# Side-chain replacements in a minibinder against a Panacea domain-containing protein

The target was a Panacea domain-containing protein from Phascolarctobacterium, possibly a single domain of it.

Target sequence: MYDALTIAMYIINRCFEEGAPVTNLRLQKLLYFIQGMSYVIGGRALIREDFYAWQYGPVIPKVYFEYNGYIGNPIRIRYNIDAIDDGDIEIIDYVIDRLKQYRDSVLVDLSHEDDGPWYRHRLDRSIIKKEEIEEYFMGLQNGNR

Starting binder sequence: MDRVFKRLFLELFRQYKERNPGLSAEELYEEFKAENGLSDDDDDDDEDERIYREAFAAFLKEVQ

All structures and effects on binding were predicted by a model, and none was measured experimentally.

## 1. D48->N

Replacing binder D48 with asparagine strengthened the modelled interaction. In helix 3, the aspartate had formed a salt bridge with target R98 and a backbone hydrogen bond to Q101. The neutral amide lay against both target residues and hydrogen-bonded to them and to the D97 backbone, probably helped by its ability to donate hydrogen bonds. Elsewhere, binder R19 gained a salt bridge with target D109, while binder D2 and I51 lost contact with R98. This design became the current lead.

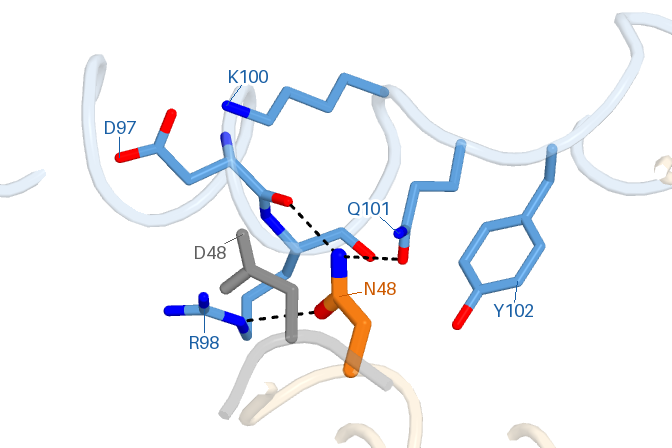
D48->N beside target D97, R98 and Q101, with the old side chain in gray, the new one in orange and target residues in blue. Throughout, dashed lines are the polar contacts of just the one model drawn; some don't hold up in repeat predictions, and the text doesn't count them.

## 2. N36->W

With N36->W in binder helix 2, the modelled interaction became much weaker. Tryptophan still rested against target Y102 but lost the asparagine's hydrogen bond to the R103 backbone, and binder F32 no longer reached Y102. New contacts elsewhere, with target S105 and D114, did not compensate. The site appeared to suit a small amide better than a bulky ring.

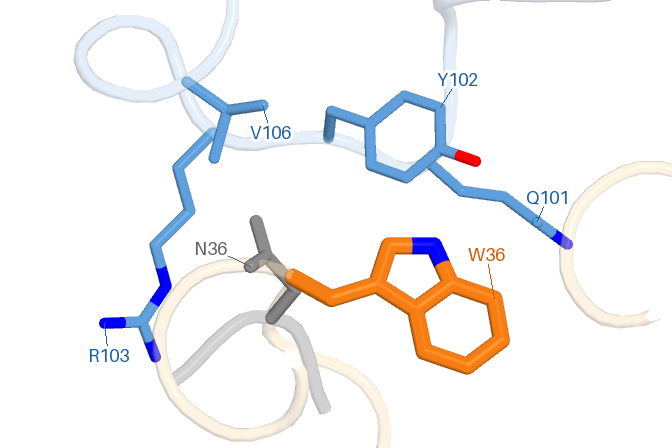
N36->W with target Y102, R103 and V106.

## 3. L8->R and E35->Q

Together, L8->R and E35->Q weakened the modelled interaction. In binder helix 1, L8 had nestled among target F33, Y136 and L140. Arginine instead lay along target L110 and E113 and hydrogen-bonded to the D109 and L110 backbones. Binder position 35, in helix 2, kept its backbone hydrogen bond to target R103, so the vacated hydrophobic patch was the likelier cause, although it was not isolated.

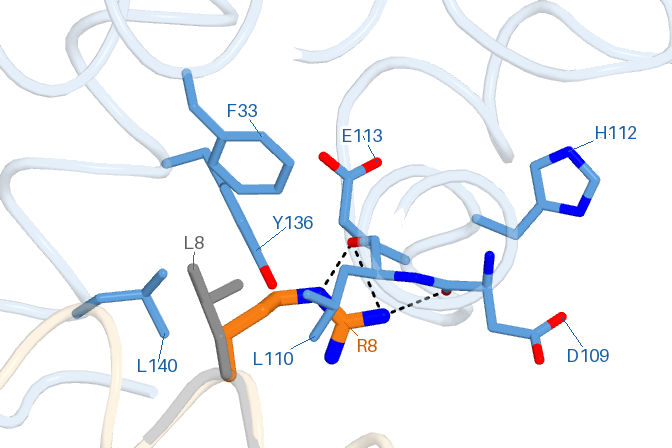
L8->R among target F33, L110, E113, Y136 and L140.

## 4. E11->L and Q15->M

The modelled interaction grew stronger with E11->L and Q15->M, both in binder helix 1. Leucine preserved the contact with target E113 while removing a negative charge near target D114. Methionine lay against target D109 and H112, whereas glutamine had touched E113. Binder R7 also moved its hydrogen bond from the backbone of target L140 to that of R145. Reduced repulsion and new nonpolar contact may both have helped. The pair was carried forward with N48 as the current lead.

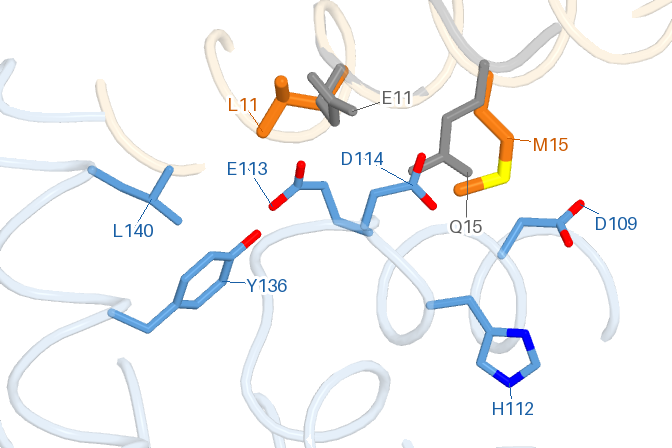
E11->L and Q15->M facing target D109, H112, E113 and D114.

## 5. Y16->W and E18->K

Combining Y16->W and E18->K in binder helix 1 made the modelled interaction far weaker. Tyrosine had grazed target V106 and D109, while tryptophan found no lasting contact. Lysine turned a like-charge approach to target D114 into a salt bridge. However, binder M15, F32 and N36 lost their contacts with target H112, V106 and R103, respectively, suggesting a wider disturbance that outweighed the new charge pair.

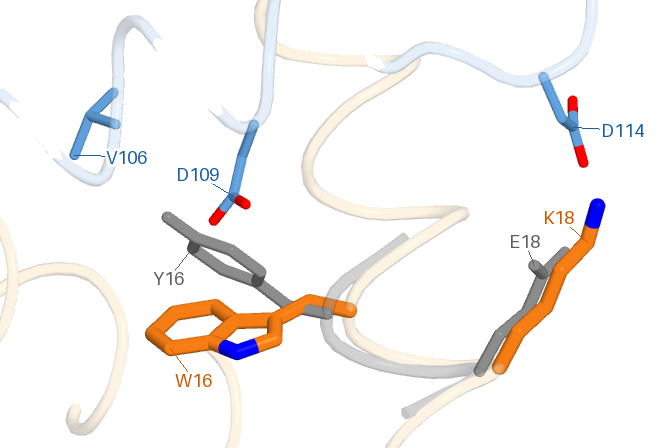
Y16->W and E18->K with target V106, D109 and D114.

## 6. Y29->F

Y29->F left the modelled interaction essentially unchanged. Neither ring at this position in binder helix 2 engaged the target consistently, so the hydroxyl appeared dispensable. Binder D46 gained a hydrogen bond to target Q101 without evident benefit, and the current lead was kept.

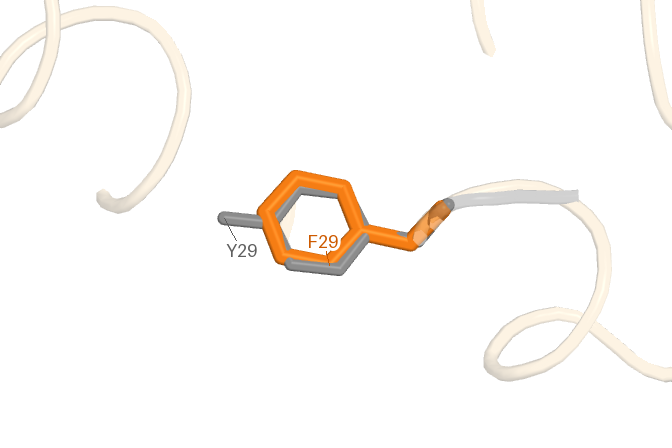
Y29->F, with no target residue near enough to be drawn.

## 7. F9->K

A much weaker modelled interaction followed F9->K in binder helix 1. Phenylalanine had rested against target Y102 and L110, a largely nonpolar surface where a charge would probably be costly to bury. The lysine design could not be placed reliably on the target, so its contacts could not be interpreted.

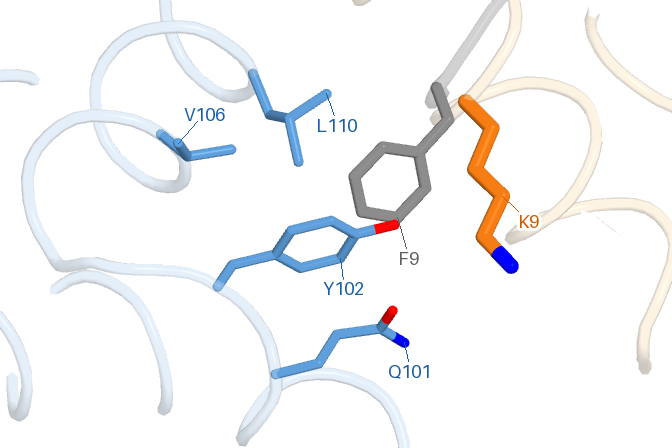
F9->K near target Y102, V106 and L110.

## 8. F9->M and L38->H

The design carrying F9->M and L38->H showed a far weaker modelled interaction than the current lead. Methionine retained target Y102 but lost L110. In a binder loop, histidine kept the leucine's contact with target Q101 but lost Y102, and binder M15 also left target H112. Both replacements thinned the nonpolar contact around Y102, so either could have contributed.

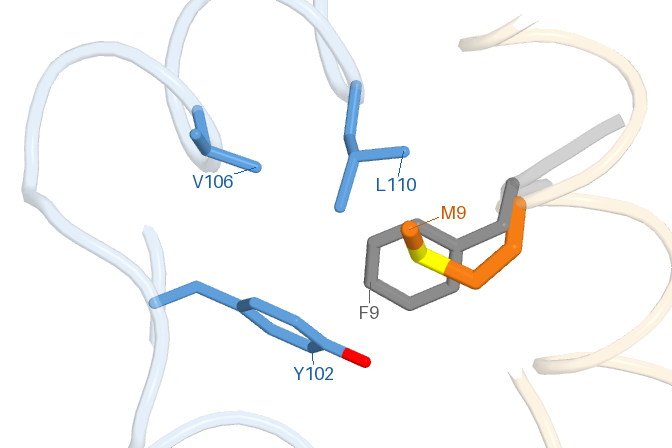
F9->M beside target Y102, V106 and L110.

## 9. Y16->W and K61->A

The modelled interaction held steady with Y16->W and K61->A, and neither was retained. This time tryptophan settled against target V106 and hydrogen-bonded to D109, while binder F32 lost V106, a possibly even exchange. Binder position 61, in helix 3, had no persistent target contact in either form. W16 was therefore not always as costly as design 5 might have suggested.

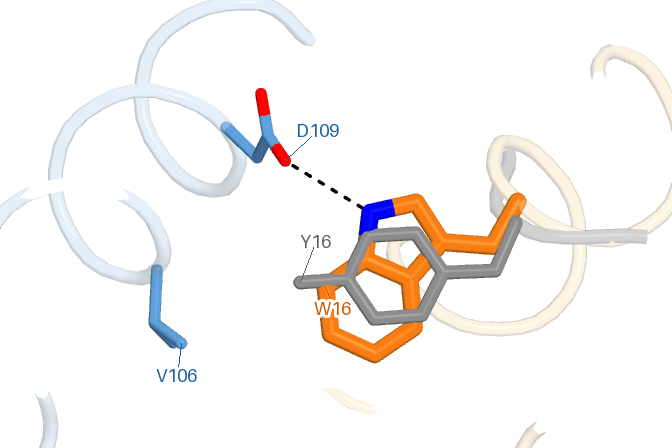
Y16->W with target V106 and D109.

## 10. M1->F

M1->F made no appreciable difference to the modelled interaction. At the binder's N-terminus, phenylalanine kept the methionine's contacts with target I41 and Y94, including the backbone hydrogen bond to Y94, and also reached V40. Either hydrophobic side chain seemed adequate, and M1 stayed.

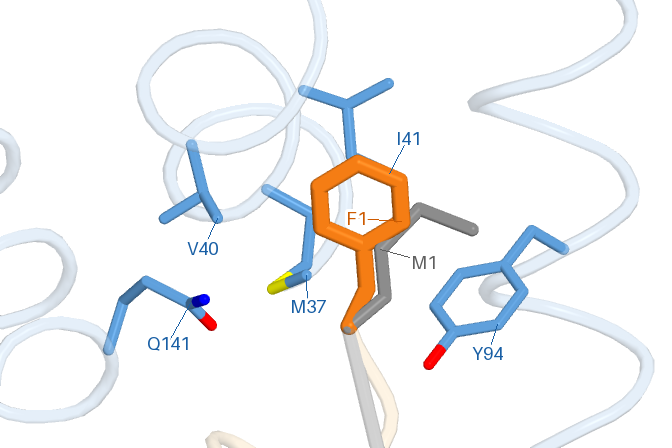
M1->F beside target V40, I41 and Y94.

## 11. R3->E

After R3->E in binder helix 1, the modelled interaction was about as strong as before. Arginine had leaned on target Q141 and hydrogen-bonded to its backbone, whereas glutamate only brushed L140 and Q141. The arginine's contacts apparently contributed little. The current lead was unchanged.

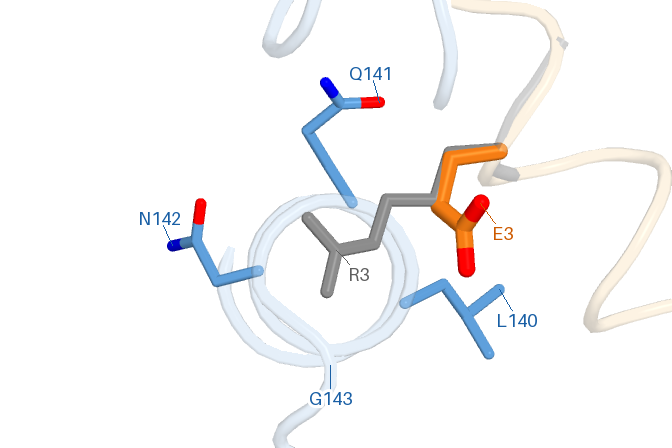
R3->E near target L140 and Q141.

## 12. L8->E

L8->E sharply weakened the modelled interaction. Glutamate still touched target F33 and L140 and added a hydrogen bond to Y136, but it placed a carboxylate in a hydrophobic site near target E113. Binder D2 lost its backbone hydrogen bond to target Y94, and binder M15 lost target H112. Together with design 3, this suggested that charge of either sign suited position 8 poorly.

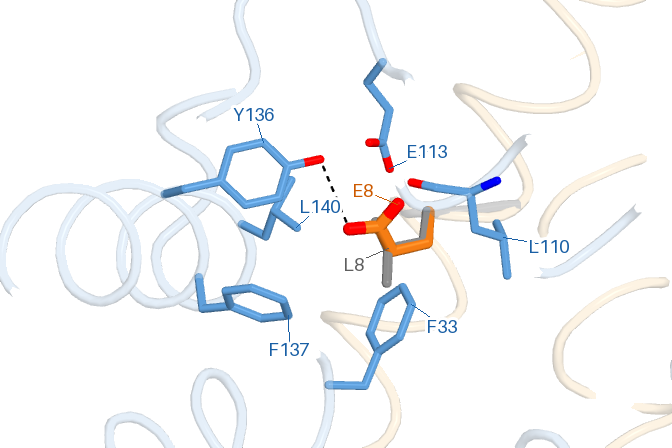
L8->E among target F33, E113, Y136 and L140.

## 13. M1->F and D2->A

Pairing M1->F with D2->A produced no clear change in the modelled interaction. Binder F1 again reached target V40, although it lost the backbone hydrogen bond to target Y94. At the start of helix 1, alanine gave up the aspartate's side-chain hydrogen bond to Y94 but kept the one from its backbone. The carboxylate seemed unnecessary in this setting, and the pair was not adopted.

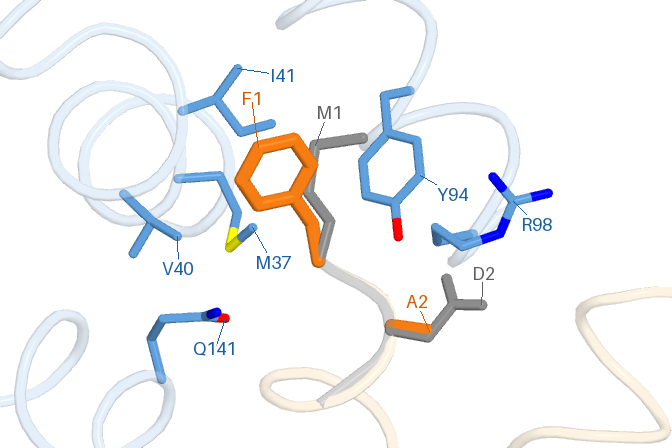
M1->F and D2->A with target V40, I41, Y94 and R98.

## 14. E18->K and D45->R

With E18->K and D45->R, the modelled interaction stayed level with that of the current lead, which was kept. Binder K18 again replaced a like-charge approach to target D114 with a salt bridge, while binder loop position 45 made no sustained contact before or after. The bridge may have added little because water competes for such charges.

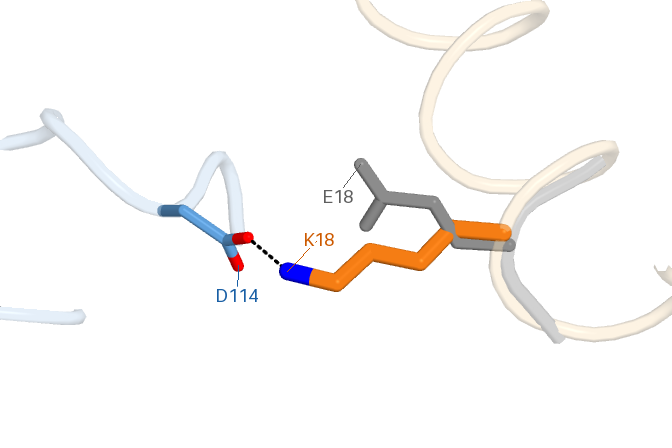
E18->K opposite target D114.

## 15. R3->H

The modelled interaction was largely unaffected by R3->H. Histidine stayed against target Q141 but hydrogen-bonded to the L140 backbone instead. Binder V4 lost target F137, and binder D46 gained a hydrogen bond to target Q101. As in design 11, position 3 appeared permissive, and arginine was retained.

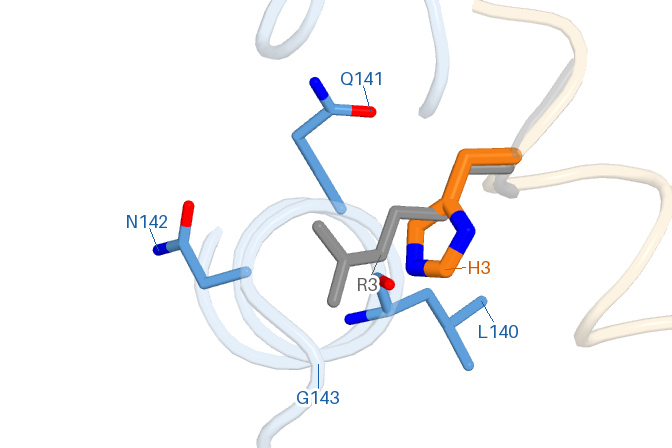
R3->H beside target L140 and Q141.

## 16. L12->S and E47->Q

L12->S with E47->Q greatly weakened the modelled interaction. In binder helix 1, leucine had covered target D109 and L110, which the small, polar serine scarcely reached. Binder M15 and R19 shifted from target D109 to D114. In helix 3, glutamine turned a marginal contact with target R98 into a hydrogen bond. Loss of the leucine's bulk was the more plausible cause, though neither replacement was tried alone.

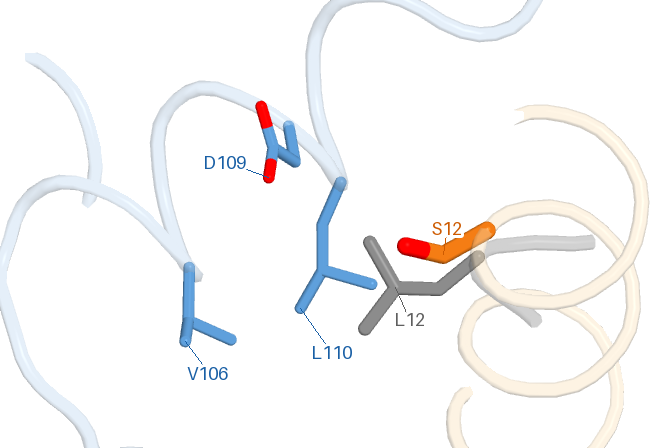
L12->S with target V106, D109 and L110.

## 17. M1->F and E18->K

Bringing M1->F and E18->K together left the modelled interaction about the same. The added contact with target V40 and the salt bridge with target D114 both recurred, while binder D46 gained contact with target Q101 and binder L38 lost it. The extra contacts again brought no net gain, and neither replacement was kept.

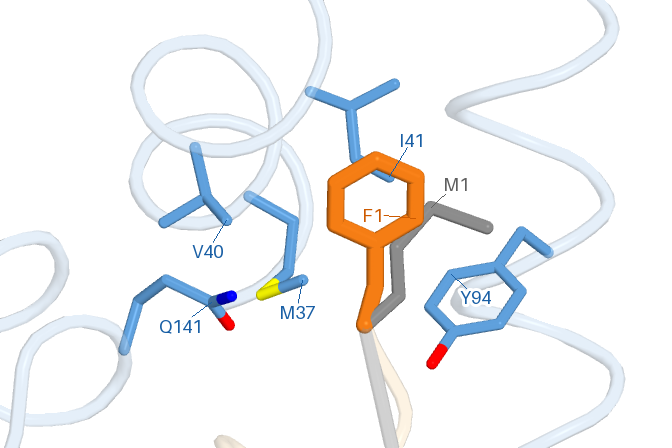
M1->F near target M37, V40, I41 and Y94.

## 18. F32->Y and D46->N

The modelled interaction was much weaker with F32->Y and D46->N. In binder helix 2, phenylalanine had lain against target Y102 and V106, but tyrosine held neither. Binder M15 lost target H112, and binder N36 lost its hydrogen bond to target R103. In the binder loop, N46 hydrogen-bonded to target Q101, which aspartate had only skimmed, and binder N48 gained contact with Y102. The added hydroxyl may have fitted the nonpolar site poorly, but its effect was not separated from that of N46.

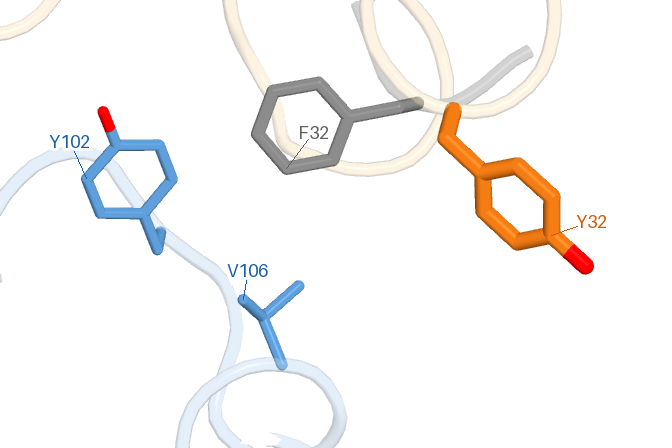
F32->Y beside target Y102 and V106.

## Final design and target preferences

The best design overall was design 4, carrying D48->N, E11->L and Q15->M. Its modelled interaction was far stronger than that of the starting binder, and its interface was predicted with confidence.

Final binder sequence: MDRVFKRLFLLLFRMYKERNPGLSAEELYEEFKAENGLSDDDDDDDENERIYREAFAAFLKEVQ

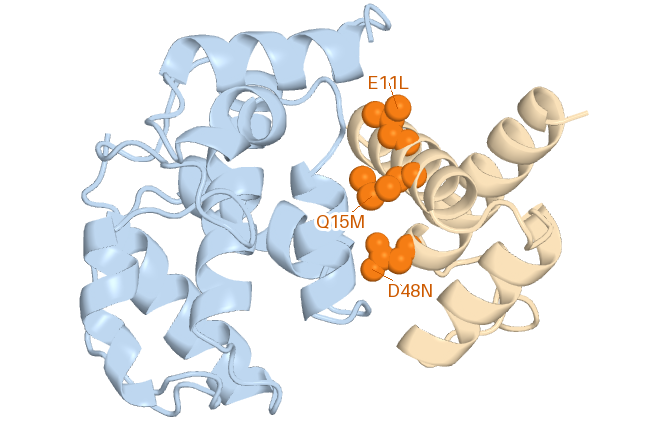
The final complex, with the target in pale blue, the binder in pale orange and side chains that differ from the start as orange spheres.

The predictions favored a hydrophobic face on binder helix 1, with L8 against target F33 and L140, F9 against target Y102 and L110, and L12 against target D109 and L110. Binder V4 and F5 extended this face toward target M37 but were never varied. Around target Y102, the favored arrangement kept binder F32, L38 and the small amide of N36, although only N36 was tested alone.

The predicted gains came from a neutral, hydrogen-bonding amide at binder position 48, facing target D97, R98 and Q101, and from uncharged, nonpolar side chains introduced together at positions 11 and 15, beside the target's acidic stretch from D109 to D114. Binder positions 1, 2, 3, 29, 45 and 61 tolerated the replacements tried, and a salt bridge from position 18 offered no clear advantage.

The predictions disfavored charge at binder positions 8 and 9, a bulky ring at 36, and W16 combined with K18. They also disfavored designs that gave up nonpolar contact at positions 9, 12, 32 or 38, even when new hydrogen bonds formed elsewhere.